# Side-chain choices in a minibinder against a Hoylesella shahii carboxypeptidase-like protein

The surface covered by this 94-residue minibinder is a patch of strands and flanking loops on a carboxypeptidase-like protein from Hoylesella shahii. It presents exposed hydrophobic side chains among threonines and charged residues.

Target sequence: MLLAGLFLVIGTALADDRFSGVVTASDTGEPIVGATVKVVGTTLGTVTDLDGKFFIDAPDGAKLEISYVGMTSKTLKAAKQMNIKLEPNSKVLEEVGVMGYGNFIEYGC

Starting binder sequence: SLDAMKRRRYRRNLRSLTRARREVKNALERGEVTDNNMMNLIGLRTLAKMVRRKAKNIDSEVYRKSDELKNHIADLLKKYYGLDADLYEIPYDD

Folding the sequences together gives this model.
């Protein structure tokens, strides 16, 4: 695995084009911070920033895998200005006491 | 005020990163020590460093807590993957 020496540097030297997008949760519409965006078949990847946005350099025609813990992964063809919605896994519900409140949503303020 | 808006935003970002770290930690404890979870931790640590930098002169509590989060994620990377987190960064456009 070349994650240690390669994936943090590689994105700028090998790509034909720069793709970008935003990743949101389908149930809340909120940006997902820290979702992994990986070029399928490679070790090239990035994560979404604090606004749910990402930029990734990849060959034209590349496919991207978007993943986040607790969400169903999505694979799609890279395009400019992608709007990606991830859906929660139905891994719920272990917190049976409050049952069905497994989401860690705290809006307020 | 602009600072109040930034403070609210950074607090929200900190909460999101804290939740994500907790979910990955729980997955690791269940034995899900995967490449995707490793990449997620590396990315989450990078983002925690970014929140810490942005909050430095805006919200001292967010600054401190994001630094603690960064260190907790580094500990997870070391514990489960044997990685020195200081050797890894994920590029992103700030």
């Amino acid at each position: 695995m070349l994650l240690a020496g390669l994936f943090l540097v590689i994105g700028t030297a090998l790509a034909d084009d720069r793709f970008s997008g935003v990743v949101t949760a389908s149930d809340t519409g909120e940006p997902i911070v820290g979702a992994t965006v990986k070029v399928v078949g490679t070790t090239l990847g990035t994560v979404t920033d604090l606004d749910g946005k990402f930029f990734i350099d990849a060959p034209d025609g590349a496919k991207l895998e978007i993943s986040y813990v607790g969400m169903t992964s999505k694979t799609l063809k890279a395009a400019k200005q992608m709007n990606i919605k991830l859906e929660p896994n139905s891994k719920v519900l272990e917190e049976v006491g409050v049952m069905g409140y497994g989401n860690f949503i705290e809006y307020g303020c | 005020s602009l600072d109040a808006m930034k403070r609210r935003r950074y607090r929200r970002n900190l909460r999101s990163l804290t939740r994500a770290r907790r979910e990955v930690k729980n997955a690791l404890e269940r034995g899900e020590v995967t490449d995707n979870n490793m990449m997620n931790l590396i990315g989450l640590r990078t983002l925690a460093k970014m929140v810490r930098r942005k909050a430095k002169n805006i919200d001292s509590e967010v600054y401190r807590k994001s630094d603690e989060l960064k260190n907790h994620i580094a500990d997870l990377l070391k514990k489960y993957y044997g990685l020195d987190a200081d050797l890894y960064e994920i590029p992103y456009d700030d």

All structures and binding outcomes here are computed predictions, not laboratory measurements.

At the outset, helix 1 of the binder lies against target loop residues V33, L50, Y68 and V69. Helix 2 crosses target strand residues G34, T36, V47 and D49, and a loop near the binder's C terminus reaches target T46 and V47. Each step makes mutations in the template, the best design so far, and is judged against it.

## Step 1: E23R+E89S

Binder E23, in helix 1, only grazes target V69, and loop residue E89 grazes target L8. Swapping in E23R+E89S is predicted to leave an about equally good binder. The pose shifts, R23 rests against target V69, S89 has no lasting contact, and binder Y92 meets target D49. The mutations may each be neutral or may offset one another. Neither is kept.

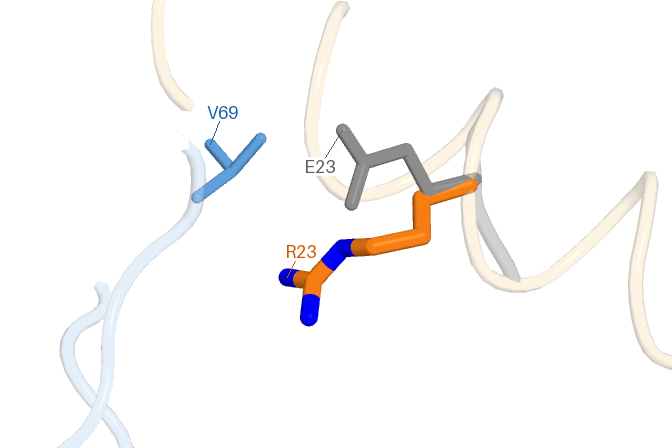
E23R near target V69, with the old binder laid onto the new pose, the old side chain in gray, the new in orange and the target in blue. Throughout, dashed lines are the polar contacts of just the one model drawn; some don't hold up in repeat predictions, and the text doesn't count them.

## Step 2: G43A

Binder G43, in helix 2, lies just within reach of target V47. With G43A, predicted binding gets worse. The variant has no reliable pose to inspect, but the helix may approach the strand too closely to admit even a methyl group. Glycine stays.

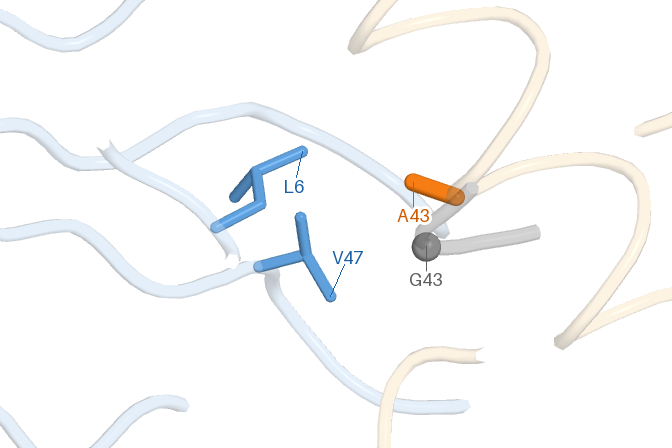
G43A with target L6 and V47.

## Step 3: V51I

Binder V51, in helix 2, sits against target L50. In the prediction, V51I appears to have little effect on binding. Isoleucine keeps that contact, while the pose shifts and binder N40 loses its hydrogen bond to the backbone of target G34. Either branched hydrophobic residue seems acceptable here, and the template retains valine.

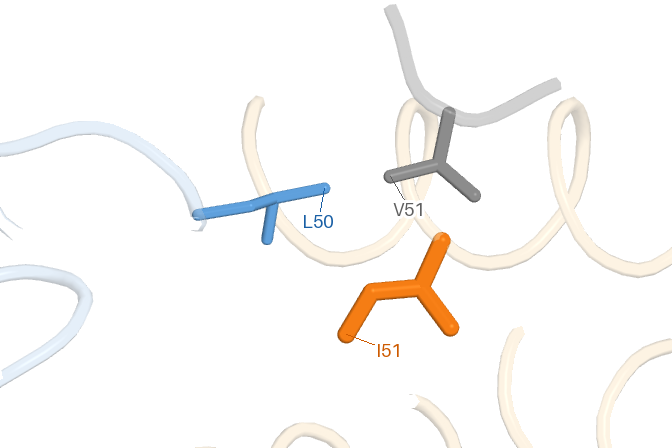
V51I beside target L50.

## Step 4: I90H

Binder loop residue I90 lies across target T46 and V47. Relative to the template, I90H is likely detrimental to modelled binding. The variant cannot be placed with confidence. A polar imidazole ring is plausibly a poor substitute for an aliphatic chain against these methyl-bearing residues, and I90 remains.

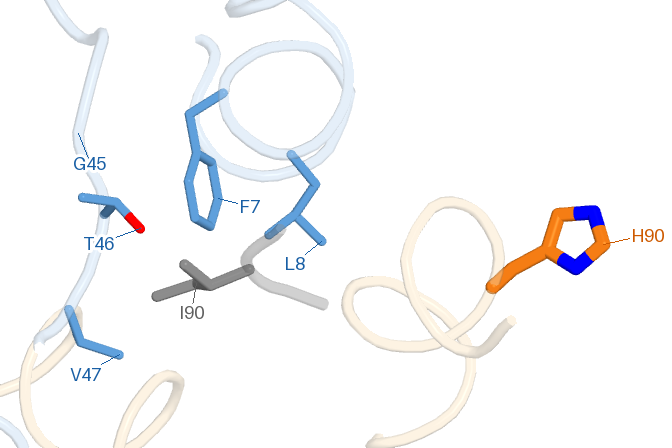
I90H laid onto the earlier pose, near target G45, T46 and V47.

## Step 5: E23R

Binder E23, at the fringe of target V69, now changes alone. The E23R variant, set against the template, is predicted to be a stronger binder. In a shifted pose, arginine contacts target Y68 and V69 and forms a salt bridge with target E95. Binder Y92 settles against target V47 and D49 and hydrogen-bonds to the V47 backbone, while binder I90 leaves target T46.

Arginine's long stem and charged tip probably suit these mixed neighbors. Comparison with step 1 suggests that E89S cancels the benefit, although its own contacts do not show how. E23R enters the template.

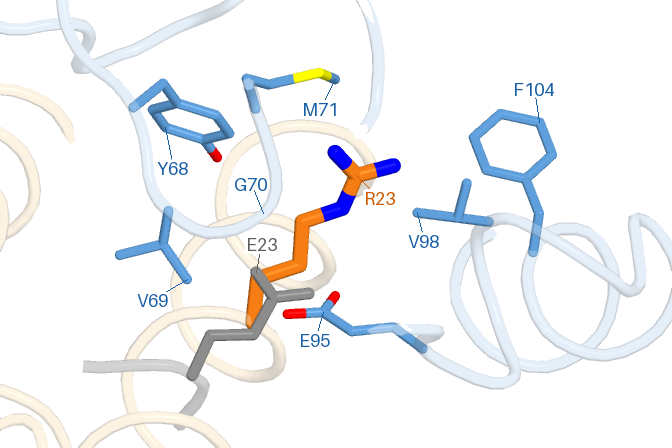
E23R with target residues including Y68, V69 and E95.

## Step 6: N13D

Binder N13, in helix 1, leans on target L50. Introducing N13D is expected to make a far stronger binder. Aspartate touches the same leucine, the pose shifts, and binder V51 loses its contact with it. These contacts do not explain so large a gain. One possibility is that a negative charge steadies this arginine-rich stretch of helix. N13D is carried forward alongside E23R.

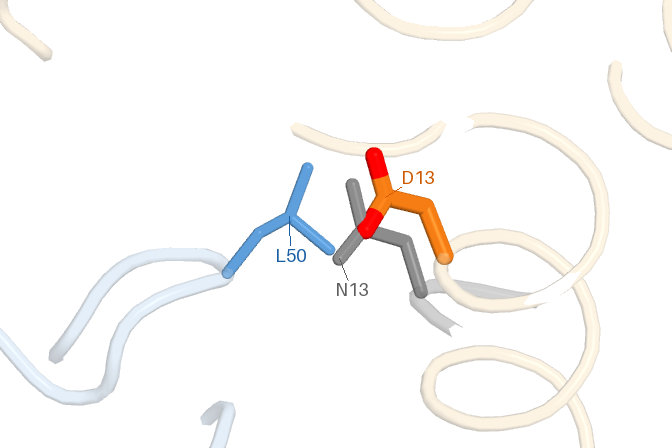
N13D beside target L50.

## Step 7: N36W+Y92R

Binder N36, in helix 2, hydrogen-bonds to target K38 and S67. Binder Y92 covers target V47, T48 and D49 and bonds to the V47 backbone. When it comes to N36W+Y92R, computed binding gets much worse. No dependable pose emerges. Tryptophan may crowd a small polar site, and arginine may fail to replace the tyrosine ring, but their effects cannot be separated. Both are discarded.

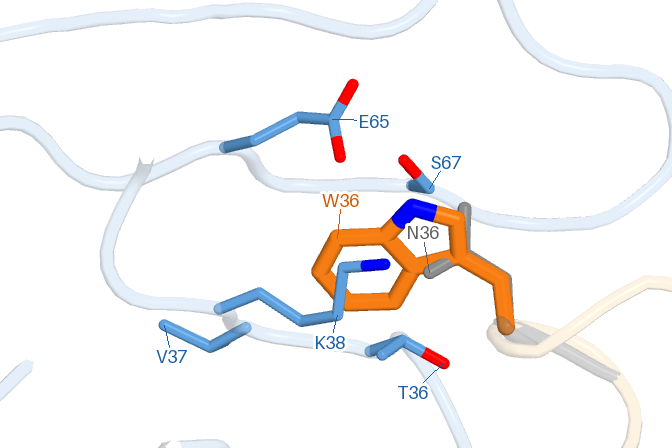
N36W laid onto the earlier pose, near target T36, K38 and S67.

## Step 8: R9D

Binder R9, in helix 1, forms a salt bridge with target D51. R9D appears to impair predicted binding. The pose moves, and D9 finds no steady partner. Reversing the charge probably trades attraction to the target aspartate for repulsion, so the template keeps R9.

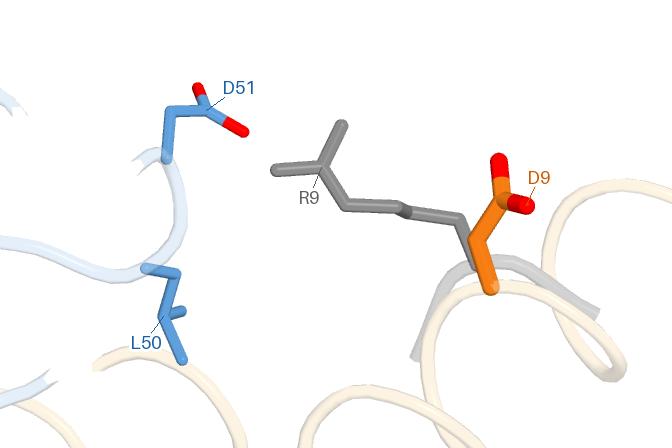
R9D with target L50 and D51.

## Step 9: L17K

In the template, helix 1 residue L17 nestles against target L50. L17K is predicted to be highly detrimental to binding. The variant's placement is uncertain. A likely cause is that lysine brings a charge into a contact between leucines, where shedding its surrounding water is costly. L17 is retained.

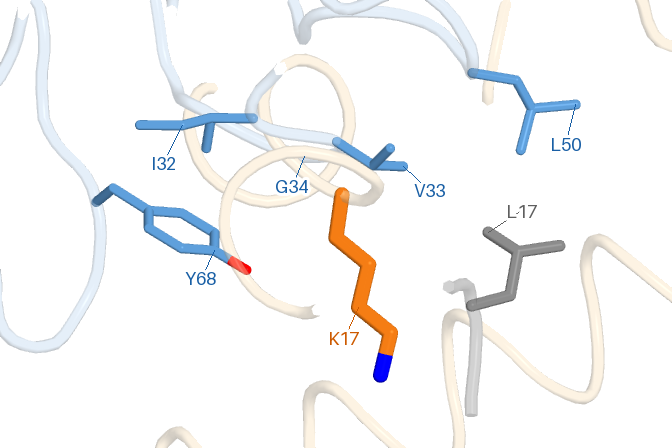
L17K laid onto the earlier pose, near target V33, L50 and Y68.

## Step 10: D13I

Binder D13 also adjoins target L50. Compared with the template, the D13I variant is modelled as a far weaker binder. It yields no trustworthy pose. A hydrophobic neighbor does not always call for a hydrophobic partner: aspartate outperforms both asparagine and isoleucine, which suggests that its charge matters. D13 stays.

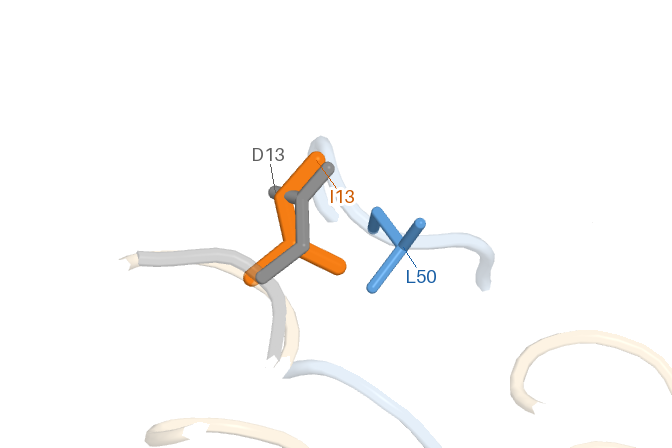
D13I laid onto the earlier pose, beside target L50.

## Step 11: N40L

Binder N40, in helix 2, hydrogen-bonds to the backbone of target G34. Swapping in N40L is expected to give a binder of about equal strength. Leucine lacks the bond but touches target G34, Y68 and V69, while binder A27 loses contact with V69. The added nonpolar contact may roughly repay these losses. The template is unchanged.

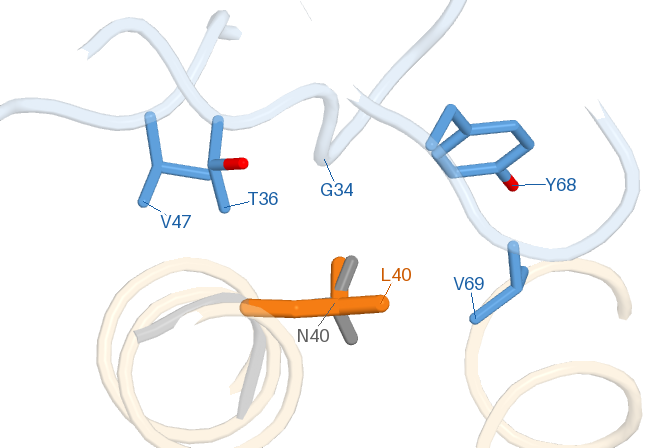
N40L near target G34, Y68 and V69, with the old binder laid onto the new pose.

## Step 12: R23E+N40T

In the current template, R23 lies along target Y68 and V69 and bonds to the V69 backbone, while N40 bonds to the backbone of target G34. With R23E+N40T, predicted binding gets better. The pose shifts and the restored E23 hydrogen-bonds to target Y68. T40 preserves the backbone bond and also fits against target G34, while binder A27 leaves target V69.

Threonine's hydroxyl and methyl groups may allow bonding and close packing together. Since arginine is favored in step 5, the preference at position 23 may depend on its surroundings, but neither mutation can be credited alone. Both enter the template, which retains D13.

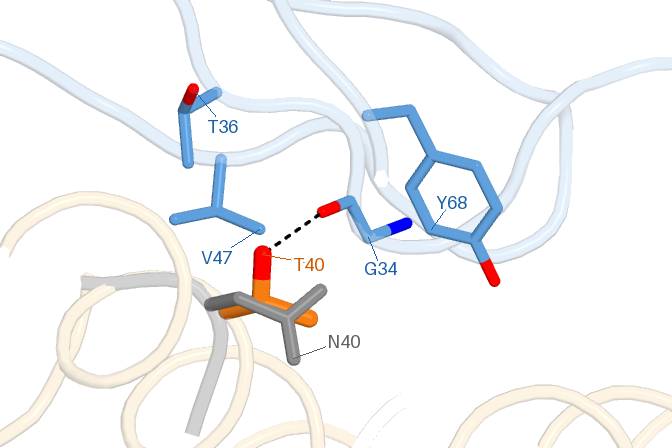
N40T with target G34, T36, V47 and Y68.

## Step 13: D35W+N37W

Early in helix 2, binder D35 and N37 make only glancing contact with target K38 and V69, respectively. D35W+N37W appears to impair modelled binding severely. W35 meets target K38 and T43, and W37 meets target Y68 and V69. However, the pose shifts, and hydrogen bonds vanish from binder E23 to target Y68 and from binder N36 to target T36 and K38. The bulky rings seem to gain contact at the expense of more useful polar interactions. Neither is adopted.

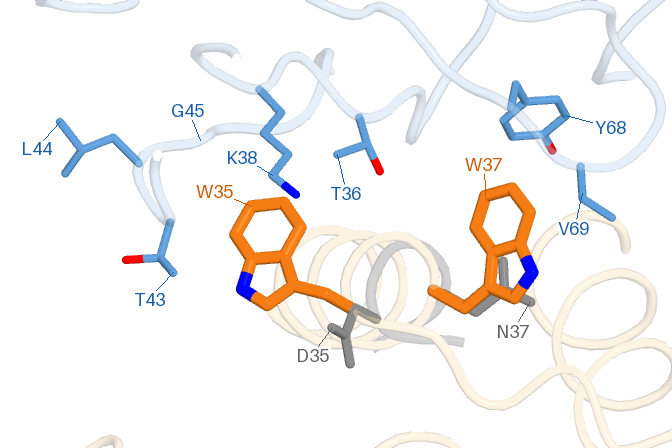
D35W+N37W with target residues including K38, T43, Y68 and V69.

## Step 14: T40Q+D93L

Binder T40 touches target G34 and bonds to its backbone, while binder loop residue D93 skims target R18 and F55. Relative to the template, T40Q+D93L is likely very detrimental to computed binding. Q40 contacts target Y68 in place of G34, and L93 lies on target V47 and D49.

In the shifted pose, binder N36 switches its bond from target T36 to S67, and binder I90 slides from target V47 to T46. Binder L44 leaves target V33, while binder V51 regains target L50. This rearrangement may underlie the loss, and either mutation could drive it. The template stands.

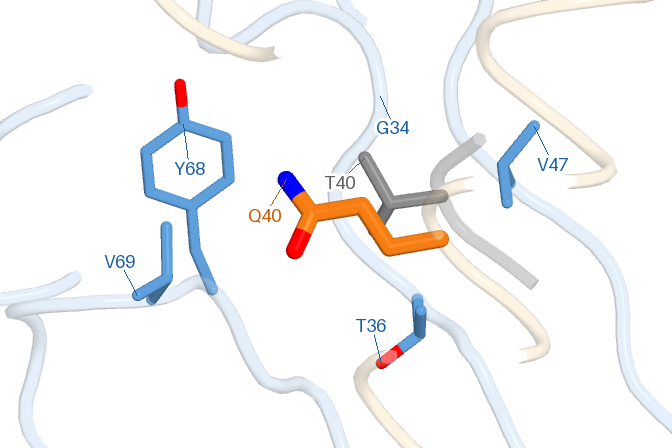
T40Q with target residues including G34, T36 and Y68.

## Step 15: R12K+T18I

In helix 1, binder R12 brushes target D51, and binder T18 has no stable contact. The R12K+T18I variant is predicted to be roughly equivalent to the template. Although the pose moves, neither new residue engages the target consistently, suggesting that both positions are peripheral. The pair is not carried forward.

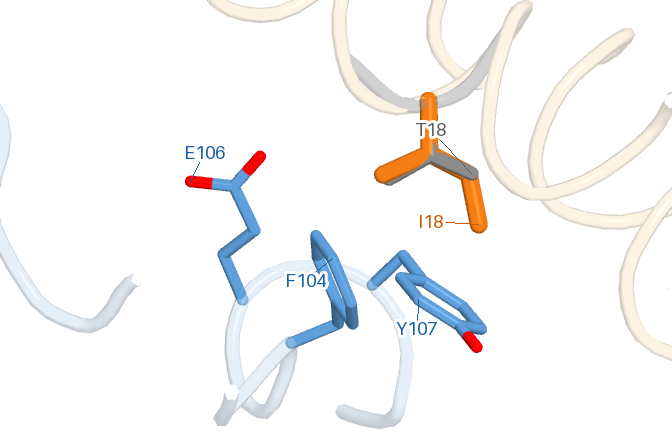
T18I with target F104, E106 and Y107, the old binder laid onto the new pose.

## Step 16: L47W

Binder L47, in helix 2, fits against target D49 and L50. Substituting L47W is predicted to leave a much weaker binder. Tryptophan keeps those neighbors, adds target T48 and bonds to its backbone, and binder M50 reaches target L50. Yet in the shifted pose, binder N36 loses its bond to target T36, and binder Y92 loses both its bond and its packing with target V47. The large ring probably displaces these other anchors. L47 is kept.

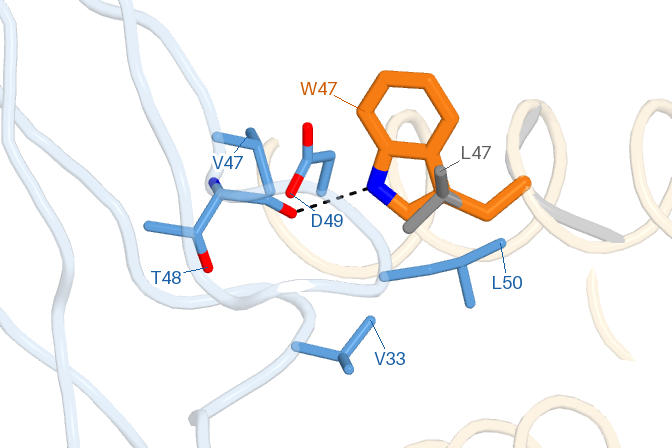
L47W near target T48, D49 and L50, with the old binder laid onto the new pose.

## Step 17: S16A+L47V

Binder S16, in helix 1, lightly touches target V33, while binder L47 spans target D49 and L50. For S16A+L47V, predicted binding gets worse. The pose shifts, A16 remains marginal, and the binder's new valine reaches target L50 but not D49. Valine may be too short where tryptophan is too large, although S16A could contribute. Neither mutation is retained.

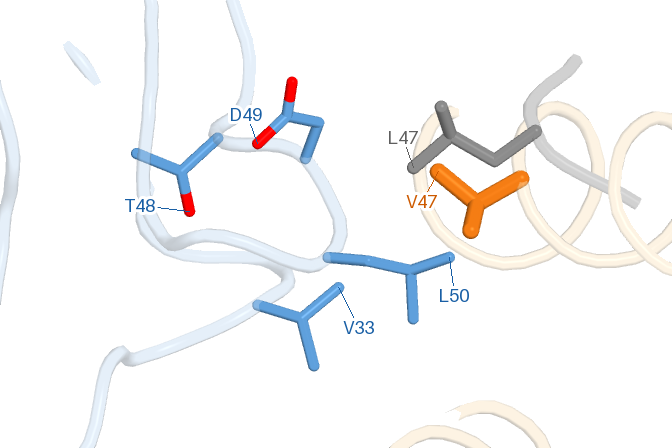
L47V with target V33, T48, D49 and L50.

## What the target wants from a binder

The best design is the template from step 12, which is predicted to bind far better than the start and has a confidently modelled interface. Because position 23 returns to glutamate, its net change is N13D+N40T.

Final binder sequence: SLDAMKRRRYRRDLRSLTRARREVKNALERGEVTDNNMMTLIGLRTLAKMVRRKAKNIDSEVYRKSDELKNHIADLLKKYYGLDADLYEIPYDD

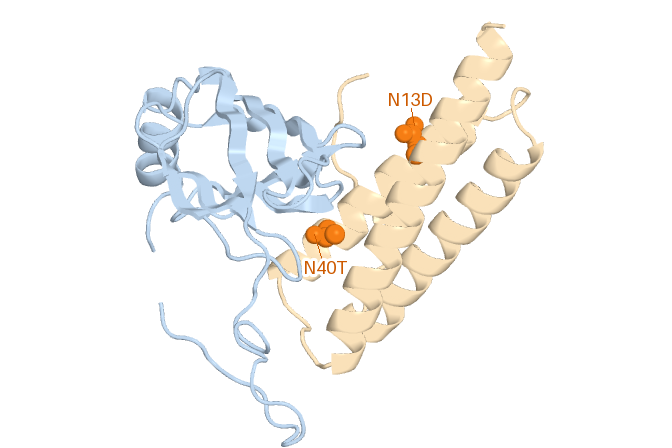
The final complex, with the target pale blue, the binder pale orange and the changed side chains, D13 and T40, as orange spheres.

Around target L50, the predictions favor leucines at binder positions 17 and 47, aspartate at 13, and arginine at 9 to pair with target D51. Along the strands, they favor glycine at binder position 43 and aliphatic I90 against target V47. Binder V24, M39 and L44 supply further nonpolar contact, though alternatives are untested.

The favored design also places hydrogen bonds from binder N36 to target T36 and K38, from binder T40 and Y92 to the target backbone, and from binder E23 to target Y68. This points to compact polar residues at 36 and 40 and tyrosine at 92, although the evidence comes largely from paired mutations. Leucine can match asparagine at 40, and arginine can also serve at 23.

The predictions disfavor reversing the charge at binder position 9, isoleucine at 13, lysine at 17, histidine at 90, and even alanine at 43. They also disfavor every tested variant with tryptophan in helix 2, where added contact appears worth little if it displaces existing hydrogen bonds.